# A minibinder on the helical face of a DUF4911 protein

The surface covered by this binder is largely helical, a patch of leucine, isoleucine, valine and tyrosine side chains bordered by asparagines and charged residues. It belongs to a DUF4911 domain-containing protein from Thermotogales.

Target sequence: MMKDDKLNVQEPVEYDILVKIKKEDVHILNYLLEAEDNVMNIRSFEGEYLKVIATKDTVIDAIRLLENVRNLVDLEIVALKPNTGSAG

Starting minibinder, 93 residues: MSRREARRLVRRAGRFLEEERDRLGRRFGEKTGLTPDEALLVLAIYALYRRVRRSRDPEREMELLIEAFSEEFGFSRAFLRREERRARREAEQ

This is the structural model for those sequences.
Amino acid sequence: MMKDDKLNVQEPVEYDILVKIKKEDVHILNYLLEAEDNVMNIRSFEGEYLKVIATKDTVIDAIRLLENVRNLVDLEIVALKPNTGSAG
Amino acid sequence: MSRREARRLVRRAGRFLEEERDRLGRRFGEKTGLTPDEALLVLAIYALYRRVRRSRDPEREMELLIEAFSEEFGFSRAFLRREERRARREAEQ
């Protein structure tokens, strides 16, 4: 018997990635995202942390891009959190 | 910034170029008409310029970086200086 349709979607749809980066360096991410616009979406700063969103299909690529950008700017991924609303 | 430090920064930029050549570099090159390596180099120069523009002697530090880029990747100094000038214009806007 297949799972109920209500339980069929158990994995997170999106991920919140919290990034410690200087506000002046966010331009580097914006510049990269002009070429690769489906990998992540920049939202807003929450204090010193930049909040970005990626999907389950893009989160691995998003993390790899952010890790590679550390070669150019001071950047640290401080948290990766699934964004499934209250279910998470 | 010392010559050794400039070479370290450029080698780190080189890792970025290697990791992103086939994905970001190709797409960025299509958008700008540059090769993938040139497109990523422009980005790297832009990022490094923004790092050094507030230093005590940004002209000297950019000279060290340009020398290191030329030594590491073989780009001409004329090309690198042109892209530095572009990066300065972008940073001032």
């Amino acid at each position: 018997m297949m799972k109920d349709d209500k339980l069929n979607v158990q994995e997170p749809v999106e991920y919140d990635i919290l990034v410690k980066i200087k506000k002046e360096d966010v331009h580097i991410l914006n510049y990269l995202l002009e070429a690769e616009d489906n990998v992540m979406n920049i939202r807003s700063f929450e204090g010193e942390y930049l909040k970005v969103i990626a999907t389950k299909d893009t989160v691995i690529d998003a993390i790899r891009l952010l890790e590679n950008v550390r070669n150019l700017v001071d950047l640290e991924i401080v948290a990766l959190k699934p964004n499934t609303g209250s279910a998470g | 910034m010392s010559r050794r430090e400039a070479r370290r920064l450029v080698r780190r930029a080189g890792r970025f170029l290697e990791e992103e050549r086939d994905r970001l570099g190709r797409r960025f090159g299509e958008k700008t008409g540059l090769t993938p390596d040139e497109a990523l180099l422009v980005l790297a120069i832009y990022a490094l310029y923004r790092r050094v523009r507030r230093s005590r002697d940004p002209e000297r530090e950019m000279e060290l970086l340009i020398e290191a880029f030329s030594e590491e990747f073989g780009f001409s100094r004329a090309f690198l200086r042109r892209e530095e000038r572009r990066a300065r214009r972008e940073a001032e806007q």

All structures and shifts in binding described here were computed, not measured.

In the starting model, binder helix 1 lay along target N68 to L72, helix 2 covered target Y31 to E36, and helix 3 crossed target I28, L32 and L72.

## 1. R51L

With R51L in place, the binder was predicted to underperform the starting design. Binder R51, in helix 3, had donated a hydrogen bond to the backbone of target L72. Leucine's side chain cannot do this, which may explain why the mutant could not be placed reliably on the target. Arginine stayed.

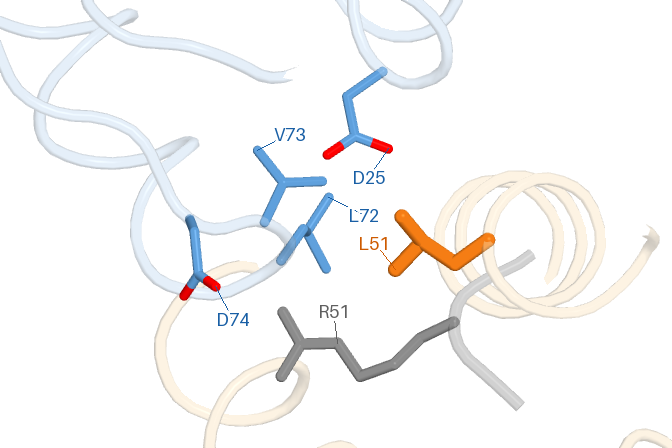
R51L is shown near target D25, L72, V73 and D74, with the old side chain gray, the new one orange and target residues blue. These views use one predicted model apiece and draw its polar contacts as dashes; the text counts only contacts that most of the models share.

## 2. R27Q/F28S

Under R27Q/F28S, predicted affinity went down. In binder helix 2, R27 had hydrogen-bonded to the backbone of target A35 and formed a salt bridge with target E36, while F28 rested against target Y31 and A35. The mutant's binding mode was uncertain, and losing either the charge or the ring could have been responsible. Neither change was kept.

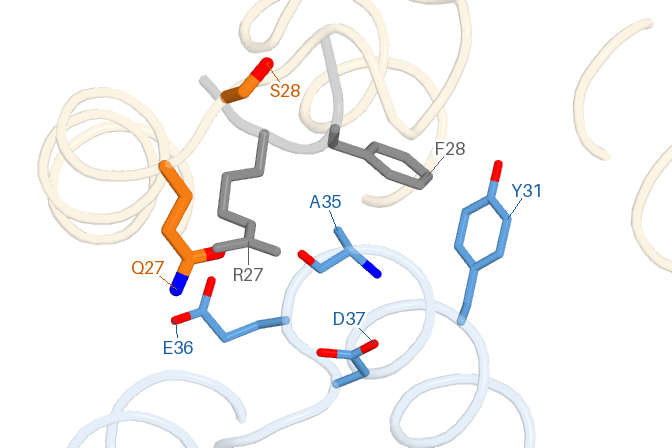
R27Q/F28S is laid onto the earlier design's pose beside target Y31, A35, E36 and D37.

## 3. A47V

The A47V mutation left computed affinity about the same. Valine, like alanine, reached from helix 3 to target I28 and L72. Elsewhere, binder R27 gained contact with target E36, and binder Y46 lost contact with target I28. The site apparently accepted extra bulk without rewarding it, and alanine remained.

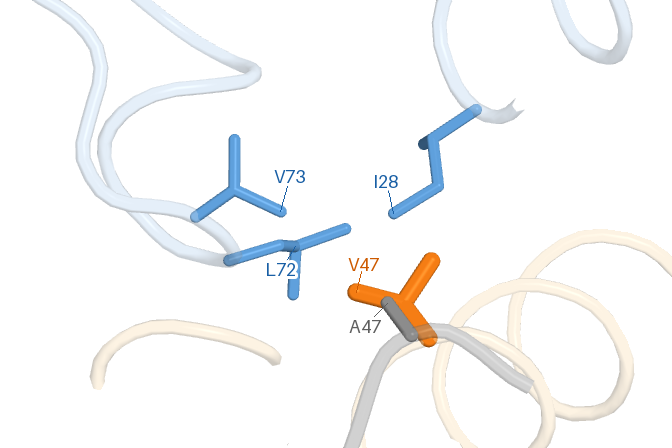
A47V is shown with target I28 and L72.

## 4. L24T/R27K

Should L24T/R27K be adopted, the prediction ran, the target would be held more tightly. In helix 2, binder L24 had touched target L32 and A35, whereas T24 hydrogen-bonded to target E36 through both backbone and side chain. Binder K27 gave up arginine's bond to the target A35 backbone but formed salt bridges with both E36 and D37. Together the changes seemed to suit this acidic edge, although neither could be credited alone. The mutant became the best design so far.

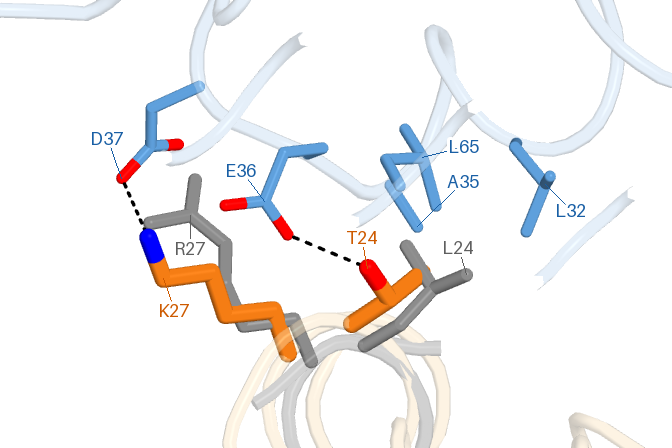
L24T/R27K is shown with target L32, A35, E36, D37 and L65.

## 5. E20R

Mutant E20R was predicted to be affinity-lowering. Like the glutamate it replaced in helix 1, arginine touched target L65 and hydrogen-bonded to N68, and it added a salt bridge to target E36. Binder R50 also gained salt bridges with target E24 and D25, but binder F16 lost contact with target V69. These contacts did not clearly explain the decline, and the change was dropped.

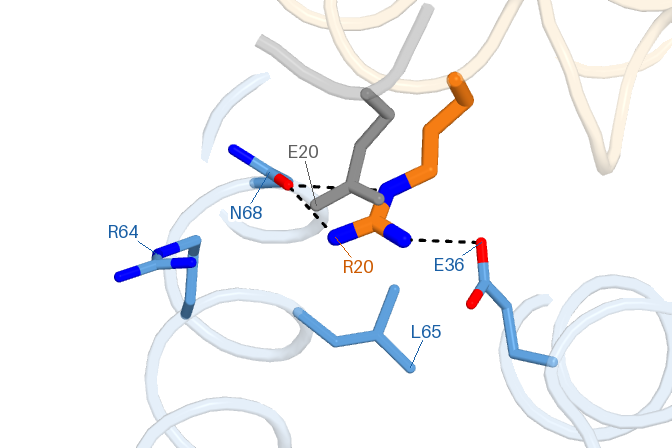
E20R is shown among target E36, R64, L65 and N68.

## 6. E19P/V42G

In the model, E19P/V42G seemed to bind less strongly than the best design so far. Binder E19, in helix 1, had leaned on target N68, while binder V42, in helix 3, only grazed target Y31. No dependable complex emerged. Proline and glycine both tend to destabilize helices, so either could have been at fault. Both were discarded.

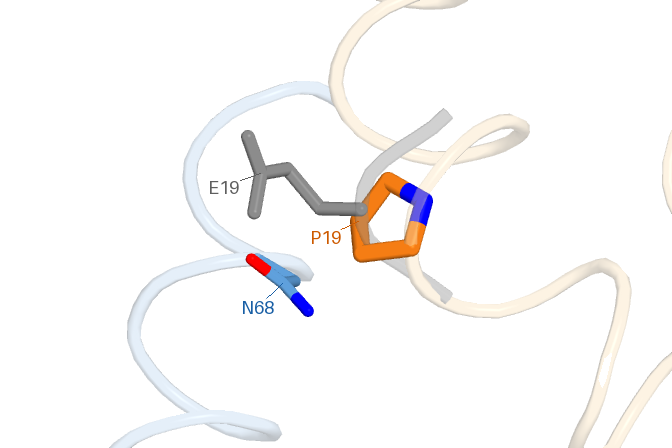
E19P is shown beside target N68.

## 7. R15V

With R15V in place, the binder was predicted to outbind the best design so far. Both side chains lay against target N71 from helix 1, so the contacts offered no clear reason. A compact, uncharged group may simply have sat more comfortably there than a long, flexible cation. R15V was carried forward with L24T/R27K.

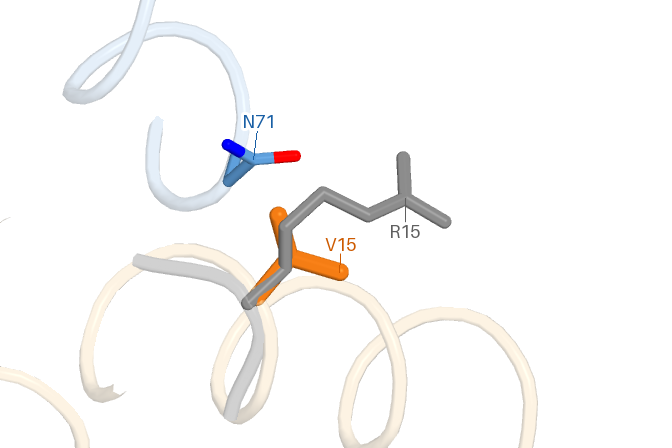
R15V is shown beside target N71.

## 8. E20N/E84M

Under E20N/E84M, computed affinity fell sharply. Binder E20 had touched target L65 and hydrogen-bonded to N68, whereas binder E84, in helix 5, had no consistent partner on the target. The mutant had no well-defined position. Suspicion fell on the shorter, neutral asparagine, although the two effects were not separated. The pair was dropped.

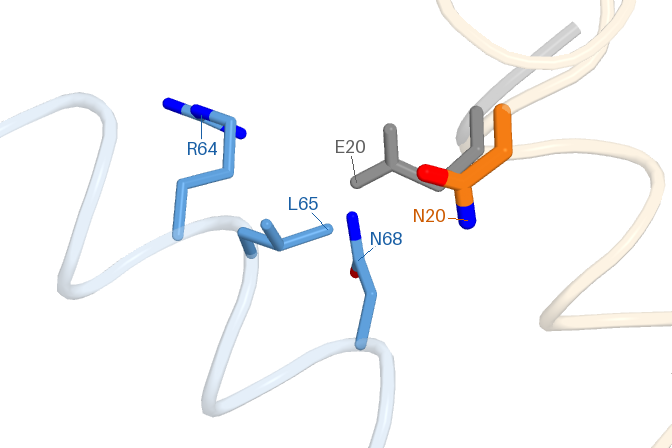
E20N is shown with target R64, L65 and N68.

## 9. R12Q

The R12Q mutation compromised predicted affinity. Binder R12, in helix 1, had hydrogen-bonded to the backbone of target R70 and lain along N71. Glutamine, probably too short for that bond, merely brushed N71. Contacts from binder K27 to target A35 and from binder L43 to target I28 also disappeared. Arginine was retained.

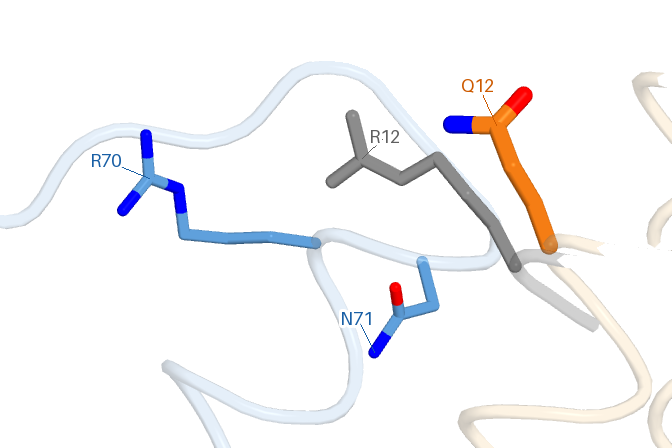
R12Q is shown with target R70 and N71.

## 10. F16Y/R51E

Were F16Y/R51E adopted, the target would be expected to be held far more weakly. Binder F16 had nestled among target L32, N68, V69 and L72, while binder R51 bonded to the target L72 backbone and paired with D74. The mutant gave no trustworthy arrangement. A hydroxyl in mostly nonpolar surroundings and a carboxylate near target D74 were both plausible liabilities. Neither change was kept.

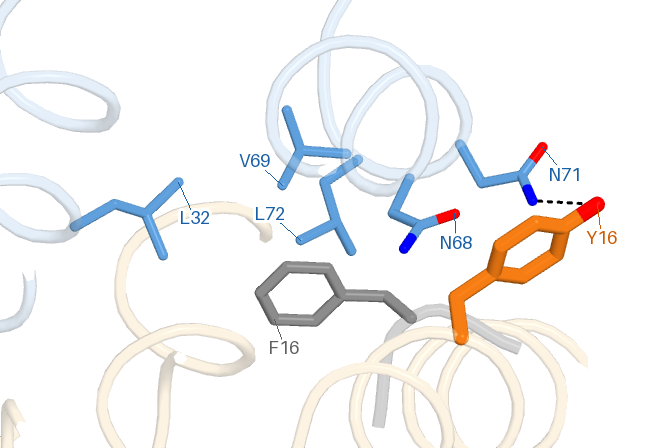
F16Y is shown among target L32, N68, V69, N71 and L72.

## 11. R23H

Mutant R23H was computed to be affinity-preserving. Binder R23, in the loop between helices 1 and 2, had touched target D61 while lying near the like charge of target R64. Histidine rested against R64 instead, perhaps trading one attraction for relief from a repulsion. The best design so far was unchanged.

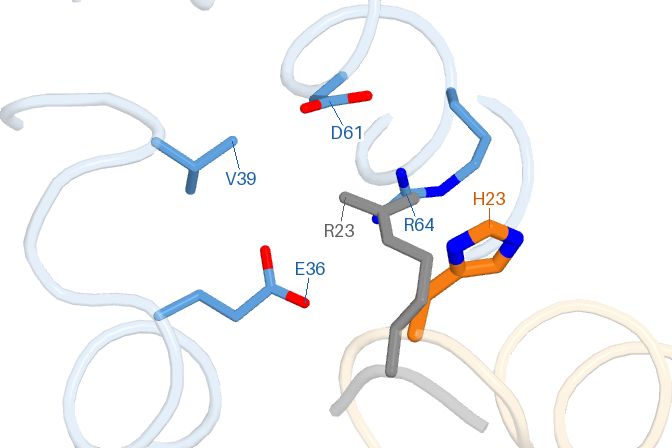
R23H is shown with target E36, V39, D61 and R64.

## 12. R12Q/E20K

As modelled, R12Q/E20K seemed to bind far less strongly than the best design so far. Binder R12 and E20 had tied helix 1 to target R70 and N68 by hydrogen bonds, and the mutant could not be positioned with confidence. Since R12Q alone had cost less, lysine probably added to the damage, in keeping with the earlier replacements of E20. The pair was discarded.

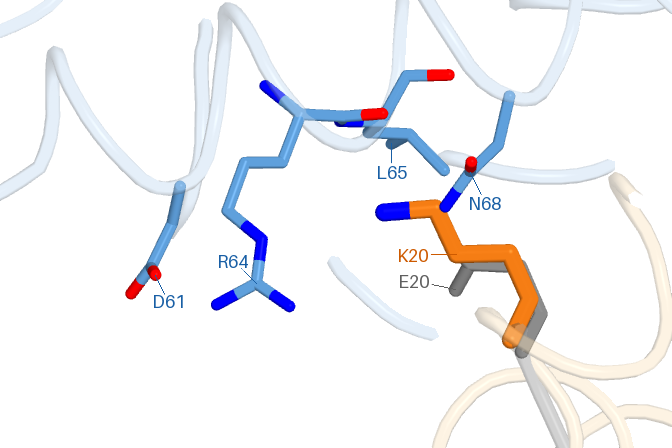
E20K is laid onto the earlier design's pose near target D61, R64, L65 and N68.

## 13. V15I

With V15I in place, the binder was predicted to match the best design so far. Isoleucine touched target N71 just as valine had, and its extra carbon found no new partner. Valine stayed.

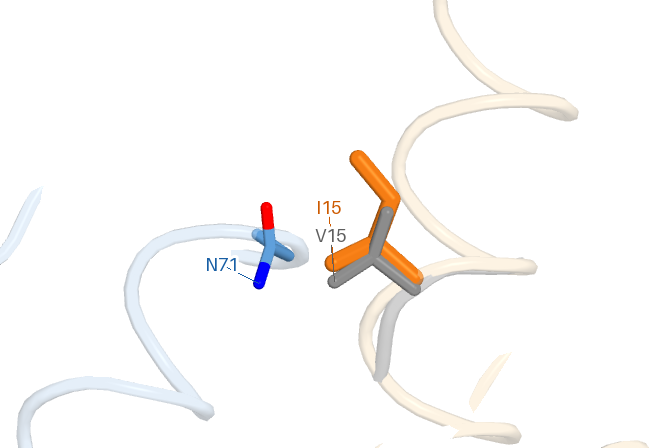
V15I is shown beside target N71.

## 14. T24Q

Under T24Q, predicted affinity dropped steeply. Binder T24 had sat against target E36 and hydrogen-bonded to it through the backbone, while glutamine yielded no reliable complex. Leucine had been accommodated earlier, so size alone was an unlikely cause. A long polar side chain may have reproduced neither threonine's close fit nor leucine's nonpolar contacts. Threonine remained.

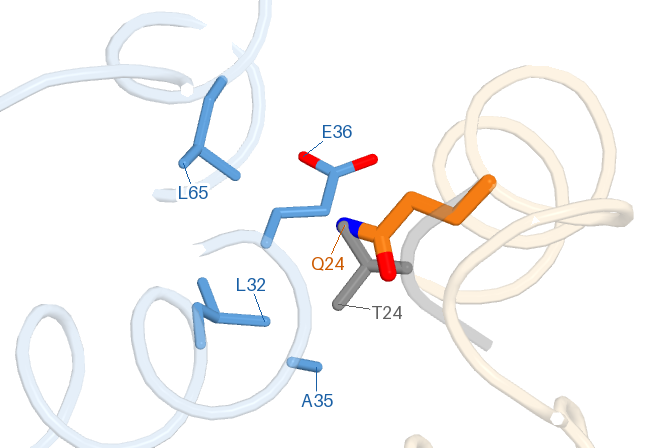
T24Q is shown with target L32, A35, E36 and L65.

## 15. A47G

The A47G mutation severely compromised computed affinity. The methyl group of binder A47 had met target I28 and L72, and without it the placement became uncertain. Given that valine was tolerated, the site probably needed some nonpolar side chain, and glycine may also have loosened helix 3. Alanine was retained.

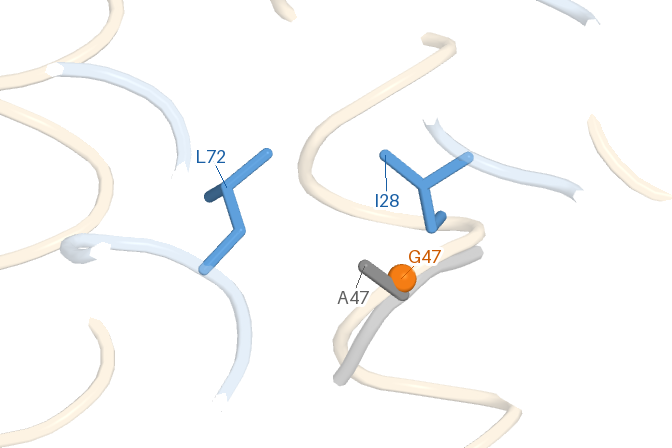
A47G is shown with target I28 and L72.

## 16. R50S

Were R50S adopted, the target would be expected to be held more tightly. Binder R50, in helix 3, had touched and hydrogen-bonded to target H27, whereas serine lay against target I28. Binder K31 gained a salt bridge with target D37, binder L43 reached target A35, and binder R23 shifted its packing from target D61 to R64. Meanwhile, binder F16 lost target L32, and binder T24 lost its backbone bond to target E36. The smaller residue may have let the helices settle differently. The change was kept.

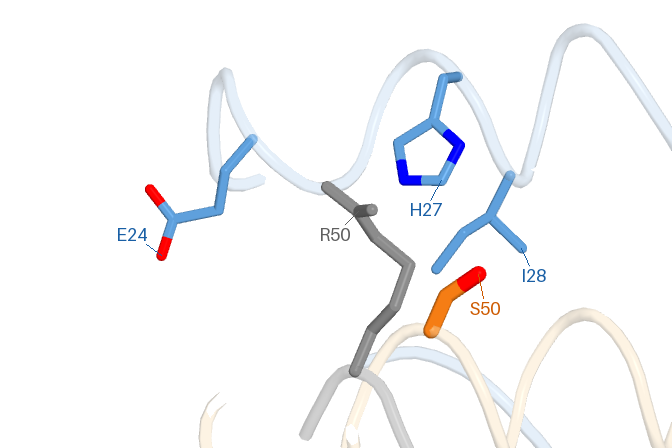
R50S is shown with target E24, H27 and I28.

## The resulting design

The best design overall carried R15V/L24T/R27K/R50S. It was predicted to bind far better than the starting design, and its interface was modelled with confidence.

Final sequence: MSRREARRLVRRAGVFLEEERDRTGRKFGEKTGLTPDEALLVLAIYALYSRVRRSRDPEREMELLIEAFSEEFGFSRAFLRREERRARREAEQ

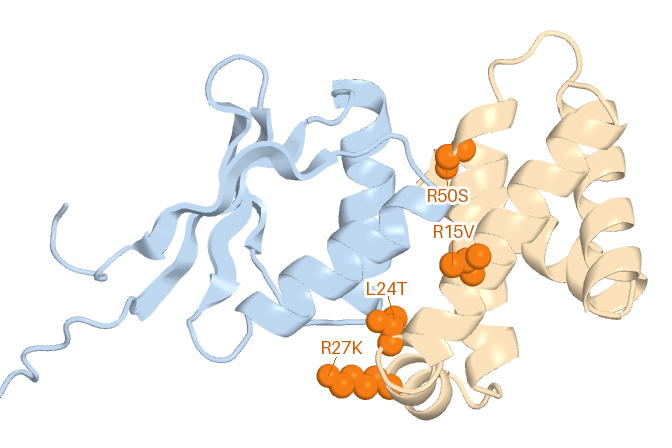
The whole final complex is shown with the target pale blue, the binder pale orange and side chains that differ from the start as orange spheres.

## What this target wants from a binder

The predictions favored a nonpolar center, with binder F16 against target V69 and L72, binder L43 against target Y31, L32 and A35, and alanine or valine at binder position 47. Around it they favored polar anchors: binder R12 and R51 reaching the target backbone at R70 and L72, binder E20 bonding to target N68, and binder T24, K27 and K31 facing the acidic target pair E36 and D37. Valine or isoleucine suited binder position 15, serine was preferred to arginine at 50, and position 23 accepted arginine or histidine.

The predictions argued against glycine at binder position 47, glutamine at 12 or 24, leucine at 51 and a positive charge at 20. The changes R27Q/F28S, E19P/V42G, E20N/E84M and F16Y/R51E were also disfavored, though tested only as pairs. Extra salt bridges alone did not ensure stronger predicted binding.